Researcher: The target is a cupin type-2 domain-containing protein: MQEVPQAASETVEVVDGVHLTQLAAGEAMSVQHFHIEPSAVVPEHSHPHEQVGYVITGTLTFEVDGEEFVVGPGDSYVVPGDEPHGAENRRDDPVSGIDVFSPPRTDPDWLD

The starting binder is an antibody Fv: VH: QVQLPESGPRLVKPSETLSLTCSVSGESISSSSSSWTWIRQHPGKGLEWIGNIFGSGRTKYSPSLKTRLTISIDTSKNQFYLRLNSATAADTAVYYCARGVAIFRNGYLLYKPGDVWGQGTTVTVSS VL: DIVMTQSPLSLPVTPGEPASISCRSSQSVLVFTIFNLLDWYLQKPGQSPQLLIYLASNRDSGVPDRFSGSGSGTYFTLKISRVEAEDVGVYYCMQNLNLLFTFGQGTKVEIK

Computed backbone of the complex, before any changes:
């Protein structure tokens, strides 16, 4: 067992209003915390990782293939590998939660 | 192709406000994936970051200029602006606007700053 | 503020020879254990700056492969494998951690 305290983990604002913190990672999956300010947008993208998330506070709106999915506190979601998706905080309060990725997102991108 | 011409008065008197406009063409300034940046270069010196504005209206300012600095956006004109209050001779420089863009690497959301630059405009602060 | 320090500040070169410029940051710019938020720019005489390298080692579109970037954490290098006359100008490193930017002082590369 290995614990990864949030206090020992770095939070980075990667784009306007999107704050990410890498947390625990094992051989099969990794966990990332997100904090997203009002009006901040994660542009449409895809990745091979399957993504399972859980919203802790606030509300996150996904856009997938022209369809919107609104996820509030206590709700979860799954984004299959390679499925294009975007996300946005359309509310006036921050949204926070976690994403779990499989395979882990700790692997380096040296082979691209 | 994105272009970022800078414009504004070339001569500013001390204590007045230095005001510049960057006109964006080839892309909507409200694009959620882009940031809009002011950078300056003093005569014979290196580059100095001034600040950013994003489509959200949020800003990031250089700490050394923050108390005099306002960057704003007008989406209807597709322009962003620099205002620097209480100008002094030390503000004499070439002023550039630039674009940064969100990118994805190995599924991570990251930033590529300064991938497009304006031509620059010289502002002189003098009596 | 993260201070970026370049060496050398002036670099006379002979065409056809290799050149190397270093950049040191006062704090690590490595995030997510794998990405260095460090970019390189070239300002040719009388021109606006142009992006050469982003994320420490990625050449921007249209940048010749004689340019390469390397390094991690606090120490970075830009190399030109075979200097050409068109490579003269001032080279700047820049960090972009948390969307707060800091340039190095610049390295002037000129034909001797």
């Amino acid at each position: 067992m290995q614990e990864v305290p949030q206090a020992a983990s770095e939070t980075v604002e990667v784009v306007d209003g999107v704050h990410l913190t890498q947390l625990a990672a094992g051989e099969a999956m990794s966990v990332q915390h997100f904090h997203i300010e009002p009006s901040a947008v994660v542009p449409e993208h895809s990745h091979p990782h399957e993504q399972v998330g859980y919203v802790i506070t606030g509300t996150l709106t996904f856009e997938v293939d022209g369809e919107e999915f609104v996820v509030g506190p206590g709700d979860s979601y799954v984004v299959p590998g390679d499925e294009p998706h975007g996300a946005e905080n359309r509310r006036d309060d921050p949204v926070s939660g976690i994403d779990v990725f499989s395979p882990p997102r700790t692997d380096p991108d040296w082979l691209d | 192709q994105v272009q970022l011409p800078e414009s504004g008065p070339r001569l500013v008197k001390p204590s007045e406000t230095l005001s510049l406009t960057c006109s964006v063409s080839g892309e909507s300034i409200s694009s959620s994936s882009s940031s809009w940046t002011w950078i300056r270069q003093h005569p014979g010196k290196g580059l100095e970051w001034i600040g950013n504005i994003f489509g959200s209206g949020r800003t990031k300012y250089s700490p050394s200029l923050k108390t005099r600095l306002t960057i704003s956006i007008d989406t209807s004109k597709n322009q962003f602006y620099l205002r620097l209050n209480s100008a002094t001779a030390a503000d004499t420089a070439v002023y550039y606007c630039a674009r940064g863009v969100a990118i994805f690497r190995n599924g991570y959301l990251l930033y590529k700053p300064g991938d497009v630059w304006g031509q620059g405009t010289t502002v002189t602060v003098s009596s | 503020d993260i201070v970026m320090t370049q060496s050398p500040l002036s670099l006379p070169v002979t065409p056809g020879e290799p050149a190397s410029i270093s950049c040191r940051s006062s704090q690590s710019v490595l995030v997510f254990t794998i990405f260095n938020l460090l970019d390189w720019y070239l300002q040719k005489p009388g021109q606006s700056p142009q992006l050469l390298i982003y994320l420490a080692s990625n050449r921007d579109s249209g940048v010749p492969d004689r340019f390469s970037g390397s390094g991690s954490g606090t120490y970075f290098t830009l190399k030109i494998s075979r200097v050409e006359a068109e490579d003269v100008g001032v080279y700047y490193c820049m960090q972009n951690l948390n969307l707060l930017f800091t340039f190095g002082q610049g390295t002037k590369v000129e034909i001797k």

Where does it sit?

Modeller: On target strands carrying Val12 to Val15, Leu20 and Val41, and on loops around Asp16, Pro43 and Pro108. Heavy CDR-H2 surrounds Asp16, while CDR-H3 and the light chain cover the valines. Numbering runs sequentially along each chain. All structures and outcomes here are computed, not measured.

Researcher: Does the mutant with heavy Ala102 to Gly, heavy Leu109 to Gln and light Asn98 to Asp gain binding?

Modeller: No, it is predicted to lose heavily, and has no reliable pose. Leu109 lies against target Val14, Val15, Val42 and Pro43, Asn98 hydrogen-bonds to target Glu13's backbone, and Ala102 grazes Val15. A polar group among valines or an acid beside Glu13 could hurt, but the effects cannot be separated.

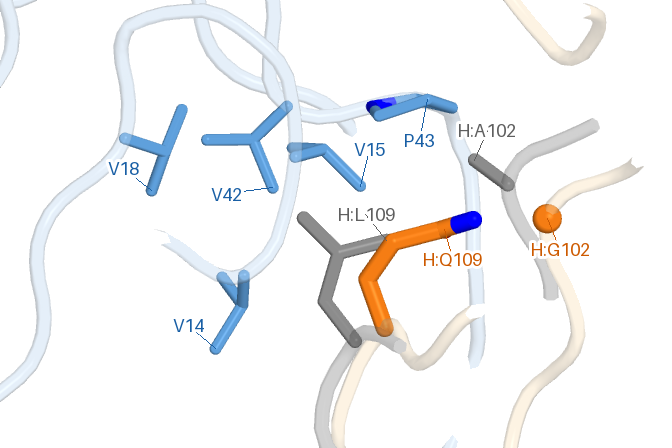
Heavy Leu109 to Gln and Ala102 to Gly near target Val14, Val15, Val42 and Pro43, with old side chains gray, new ones orange and the target blue. Throughout, dashed lines are the polar contacts of just the one model drawn; some don't hold up in repeat predictions, and the text doesn't count them.

Researcher: Were the binder to carry heavy Asn106 to Ser, how would it fare?

Modeller: Likely on par with the running best, still the starting design. This CDR-H3 residue trades faint contacts with target His49, Arg105 and Pro108 for equally faint ones with Trp110, Leu111 and Asp112.

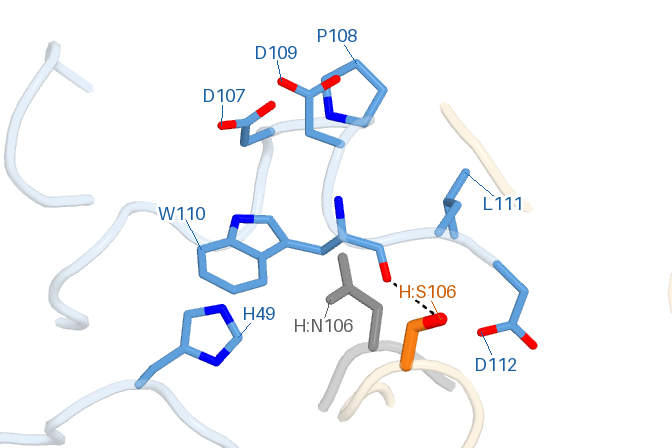
Heavy Asn106 to Ser near target His49, Pro108 and Leu111.

Researcher: How does heavy Ser56 to Glu compare?

Modeller: It fares far worse in the prediction, with no dependable pose. Ser56 hydrogen-bonds to target Asp16, so glutamate probably replaces a small donor with a repelling charge.

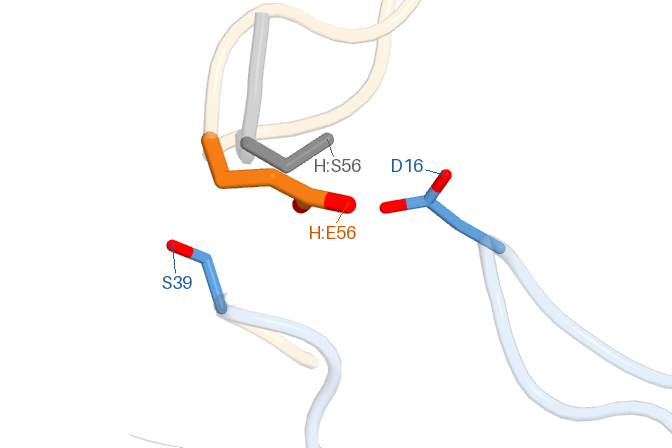
Heavy Ser56 to Glu, overlaid on the earlier pose, near target Asp16 and Ser39.

Researcher: Does heavy Leu110 to Phe favour or disfavour binding?

Modeller: It is predicted to favour binding, and becomes the running best. Both side chains only brush target Val14 and Val15, so the effect may be indirect. Heavy Tyr111 gains a hydrogen bond to target Asp16's backbone, while heavy Tyr108 loses one to target Arg105's.

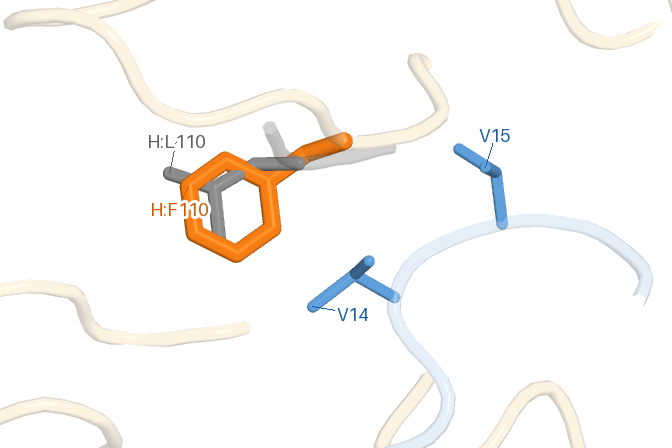
Heavy Leu110 to Phe beside target Val14 and Val15.

Researcher: Does heavy Arg58 to Lys reduce affinity?

Modeller: Yes, predicted affinity falls sharply. Lysine keeps the salt bridge to target Asp16 and adds one to Glu37, but loses the hydrogen bond to Pro38's backbone. Arginine's broad guanidinium group can reach both Asp16 and Pro38, which seems to matter more than charge alone.

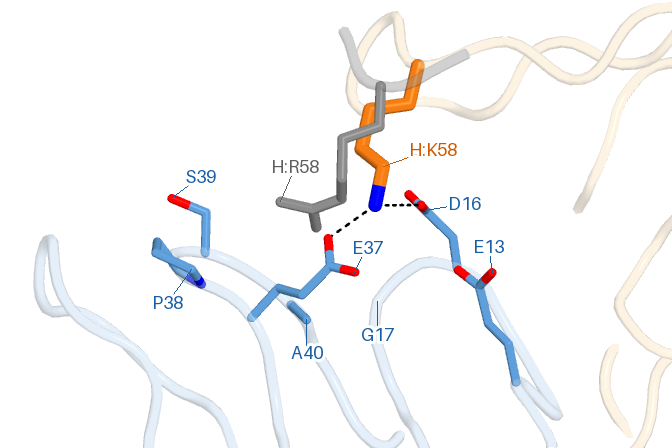
Heavy Arg58 to Lys near target Asp16, Glu37 and Pro38.

Researcher: Gain, loss or no change from heavy Asn106 to Thr?

Modeller: No real change is predicted. Asparagine rests on target Leu111 in the running best, and threonine on Pro108 instead. The position appears tolerant of small polar residues.

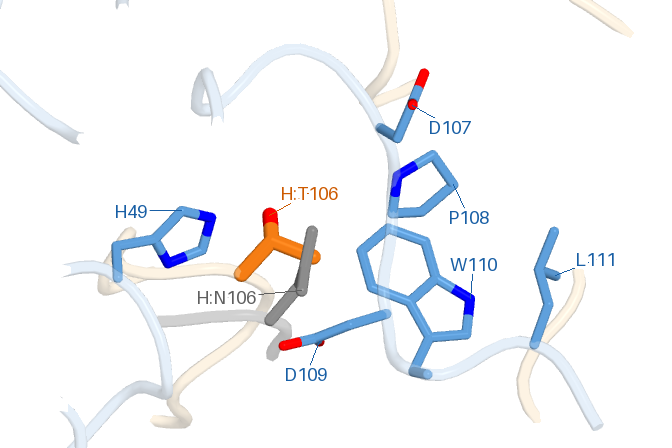
Heavy Asn106 to Thr near target Pro108 and Leu111.

Researcher: Do heavy Phe104 to Asn, light Ile34 to Arg and light Asn98 to Leu together gain binding?

Modeller: No, a large loss is predicted. Asn104 keeps phenylalanine's contact with target His45 and bonds to Ser46's backbone. Arg34 swaps packing on target Pro108 for backbone hydrogen bonds to Arg105 and Asp107. Leu98 gives up the bond to target Glu13, and light Phe32 and Leu99 lose target Leu20 and Val15, respectively. The new polar contacts apparently fail to compensate, though no single mutation can be blamed.

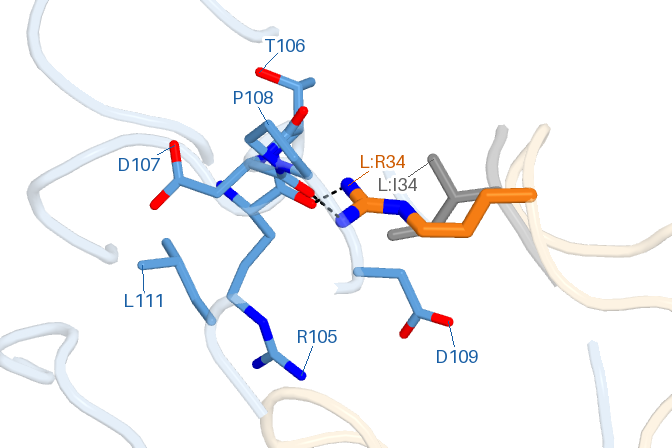
Light Ile34 to Arg near target Arg105, Asp107 and Pro108.

Researcher: How would the binder fare with heavy Arg58 to Asp?

Modeller: Likely worse than the running best. The salt bridge and the bond to target Pro38 go, and a negative charge now sits beside target Asp16. The contacts do not explain why this costs less than lysine.

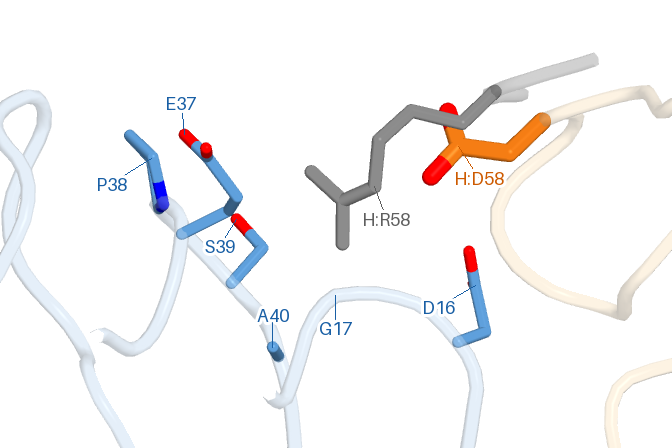
Heavy Arg58 to Asp near target Asp16 and Pro38.

Researcher: And how does heavy Arg58 to Asn compare?

Modeller: It is expected to fare worse. Asparagine hydrogen-bonds to target Asp16, but has no charge and is probably too short to reach Pro38. A salt bridge gained between heavy Arg105 and target Asp112 does not rescue it.

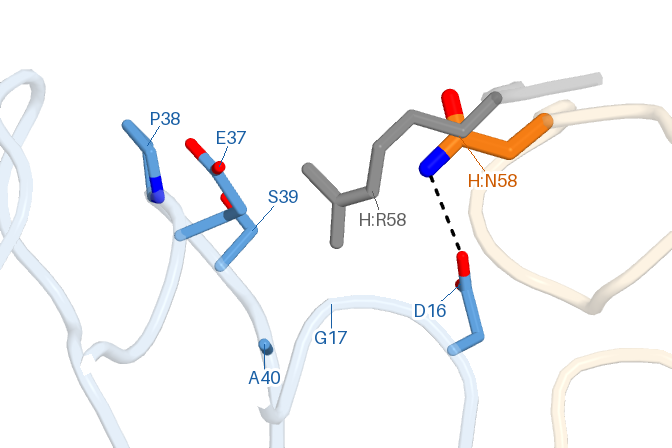
Heavy Arg58 to Asn near target Asp16 and Pro38.

Researcher: Does light Phe32 to Leu favour or disfavour binding?

Modeller: Neither, by prediction, so phenylalanine stays. Leucine keeps target Val12 and Leu20 but loses Val14. Heavy Tyr108 picks up target Leu20 and Gln32, and light Asn98 reaches Val12, perhaps offsetting the smaller side chain.

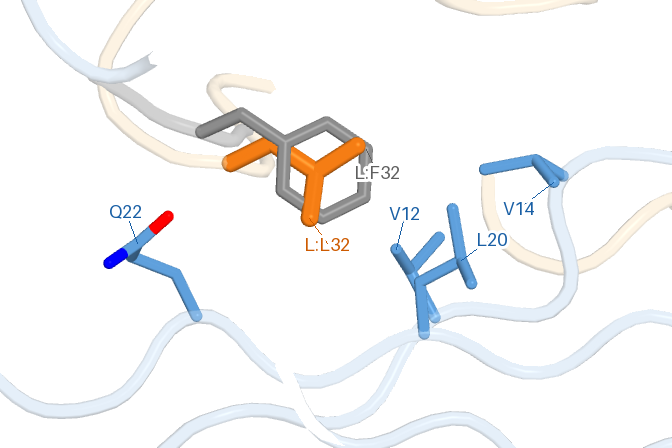
Light Phe32 to Leu near target Val12, Val14 and Leu20.

Researcher: Does combining heavy Ser32 to Asn, heavy Leu109 to Val and light Ile34 to Val reduce affinity?

Modeller: No, predicted affinity rises, and all three enter the running best. Asn32 and Val34 keep the contacts with target Val41 and Pro108, respectively, while Val109 keeps Val15 but loses Pro43. These contacts do not explain the gain, and no mutation can be credited alone.

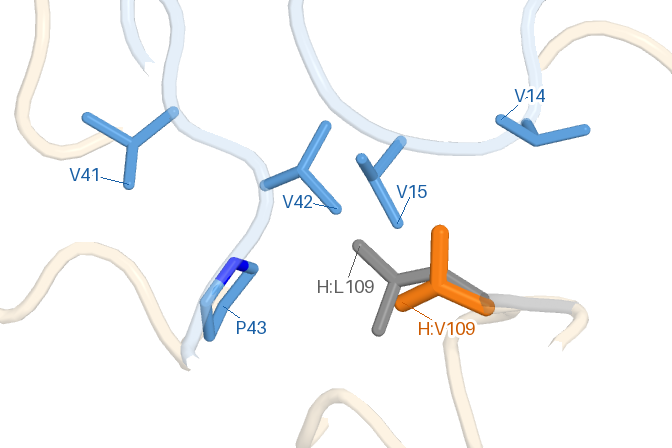
Heavy Leu109 to Val near target Val15 and Pro43.

Researcher: Gain, loss or no change from heavy Val109 to Ile?

Modeller: Essentially no predicted change, so valine stays. Isoleucine reaches target Val14 and Pro43 as well as Val15, suggesting that wider contact alone earns little here.

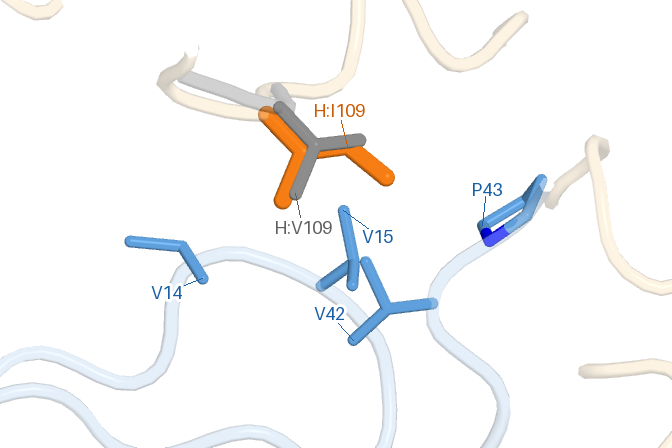
Heavy Val109 to Ile near target Val14, Val15 and Pro43.

Researcher: Is heavy Val109 to Pro a gain-of-binding mutation?

Modeller: Yes, it is predicted to gain, and becomes the running best. Proline adds target Val14 to the Val15 contact, and heavy Phe104 now lies against target Val42. Since isoleucine also reaches Val14, the benefit may come from proline's ring holding CDR-H3 in a suitable shape.

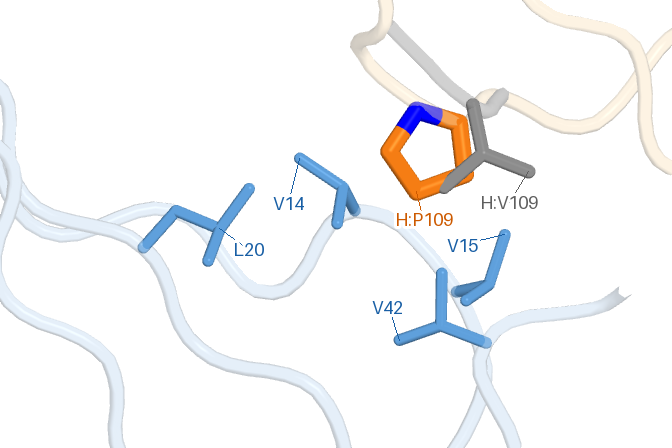
Heavy Val109 to Pro near target Val14, Val15 and Val42.

Researcher: How would the binder fare with heavy Tyr108 to Trp, heavy Pro109 to Ile and light Phe32 to Lys?

Modeller: Likely far worse, and no credible pose emerges. Tyr108 sits against target Leu20 and Arg105 and hydrogen-bonds to Gln22, while Pro109 and Phe32 cover target Val12, Val14, Val15 and Leu20 between them. Burying lysine there is a plausible cause, but tryptophan's bulk and the loss of proline may contribute.

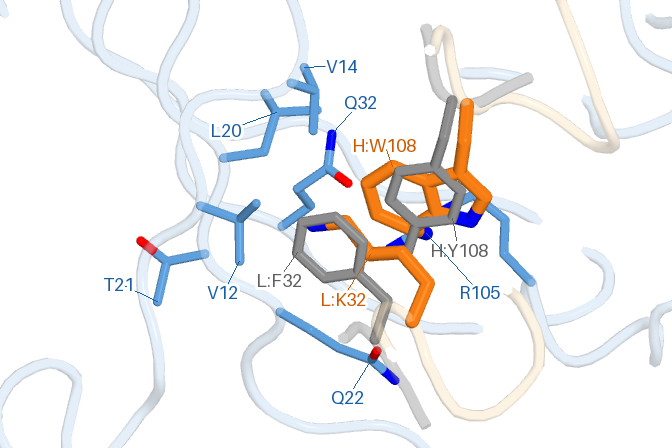
Heavy Tyr108 to Trp and light Phe32 to Lys near target Val12, Val14, Leu20 and Gln22.

Researcher: How does heavy Arg58 to Tyr compare?

Modeller: It fares far worse in the model. The ring still lies on target Asp16, but without the salt bridge or the bond to Pro38. Heavy Phe104 also loses target Val42, and heavy Tyr111 its bond to Asp16's backbone, so the disturbance seems to spread.

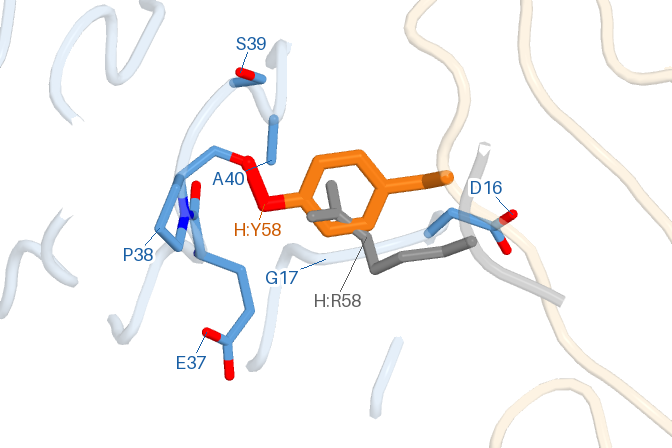
Heavy Arg58 to Tyr near target Asp16 and Pro38.

Researcher: Does heavy Phe110 to Tyr favour or disfavour binding?

Modeller: It is predicted to disfavour binding. Phenylalanine now rests on target Val14, whereas tyrosine only skims Val14 and Val15. Heavy Asn106 loses a backbone bond to target Arg105, although heavy Tyr108 gains one. The added hydroxyl probably suits these nonpolar neighbours poorly.

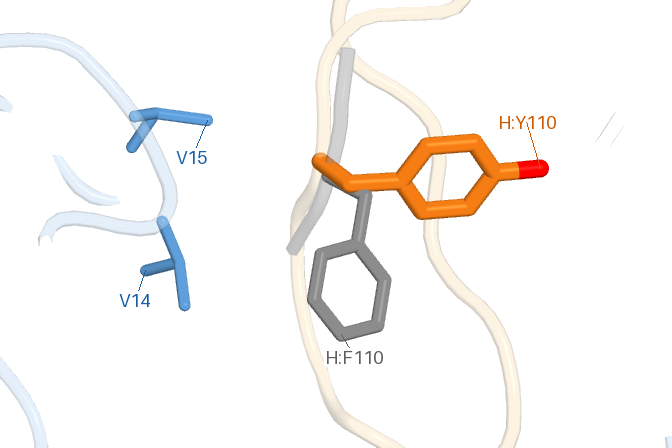
Heavy Phe110 to Tyr beside target Val14 and Val15.

Researcher: Does combining heavy Phe54 to Arg, heavy Arg58 to Trp and light Leu99 to Gln reduce affinity?

Modeller: Yes, greatly by prediction, and the pose is unreliable. The mutant replaces both residues lying against target Asp16, plus the leucine against Glu13 and Val15. Losing Arg58 may be enough, given its other substitutions, but the effects are not separated.

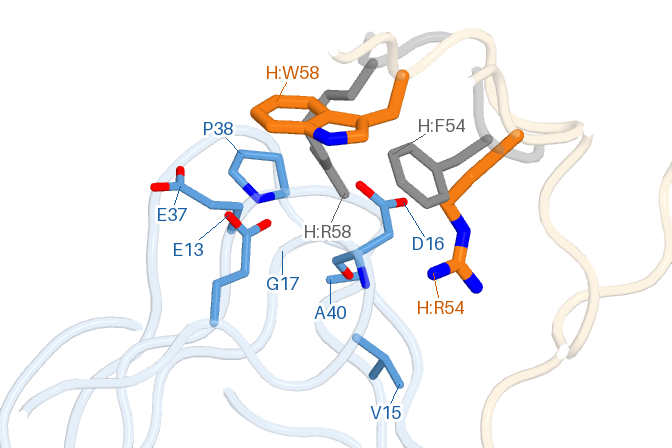
Heavy Arg58 to Trp and Phe54 to Arg, overlaid on the earlier pose, near target Asp16 and Pro38.

Researcher: Which design is best overall?

Modeller: The one carrying heavy Ser32 to Asn, Leu109 to Pro and Leu110 to Phe, with light Ile34 to Val. It is predicted to bind far better than the start, with a confidently modelled interface.

Its sequence is: VH: QVQLPESGPRLVKPSETLSLTCSVSGESISSNSSSWTWIRQHPGKGLEWIGNIFGSGRTKYSPSLKTRLTISIDTSKNQFYLRLNSATAADTAVYYCARGVAIFRNGYPFYKPGDVWGQGTTVTVSS VL: DIVMTQSPLSLPVTPGEPASISCRSSQSVLVFTVFNLLDWYLQKPGQSPQLLIYLASNRDSGVPDRFSGSGSGTYFTLKISRVEAEDVGVYYCMQNLNLLFTFGQGTKVEIK

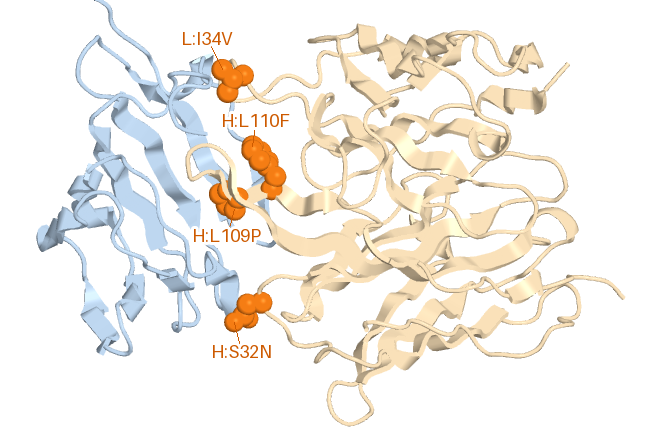
The final complex, with the target pale blue, the binder pale orange and side chains that differ from the start as orange spheres.

Researcher: What does this target want from a binder?

Modeller: The predictions favour arginine at heavy 58, linking target Asp16 to Pro38's backbone, with the small donor Ser56 beside it. Over target Val12, Val14, Val15 and Leu20 they favour nonpolar side chains: heavy Pro109, heavy Phe110, and Phe or Leu at light 32. Heavy Phe54, Phe104 and Tyr108 and light Asn98 and Leu99 also carry the interface, but change only in combined mutants, so their individual needs are uncertain. Heavy 106 accepts Asn, Ser or Thr. The predictions argue against replacing Arg58, even with lysine, against acids near target Asp16, and, more tentatively, against polar or charged groups over the valines.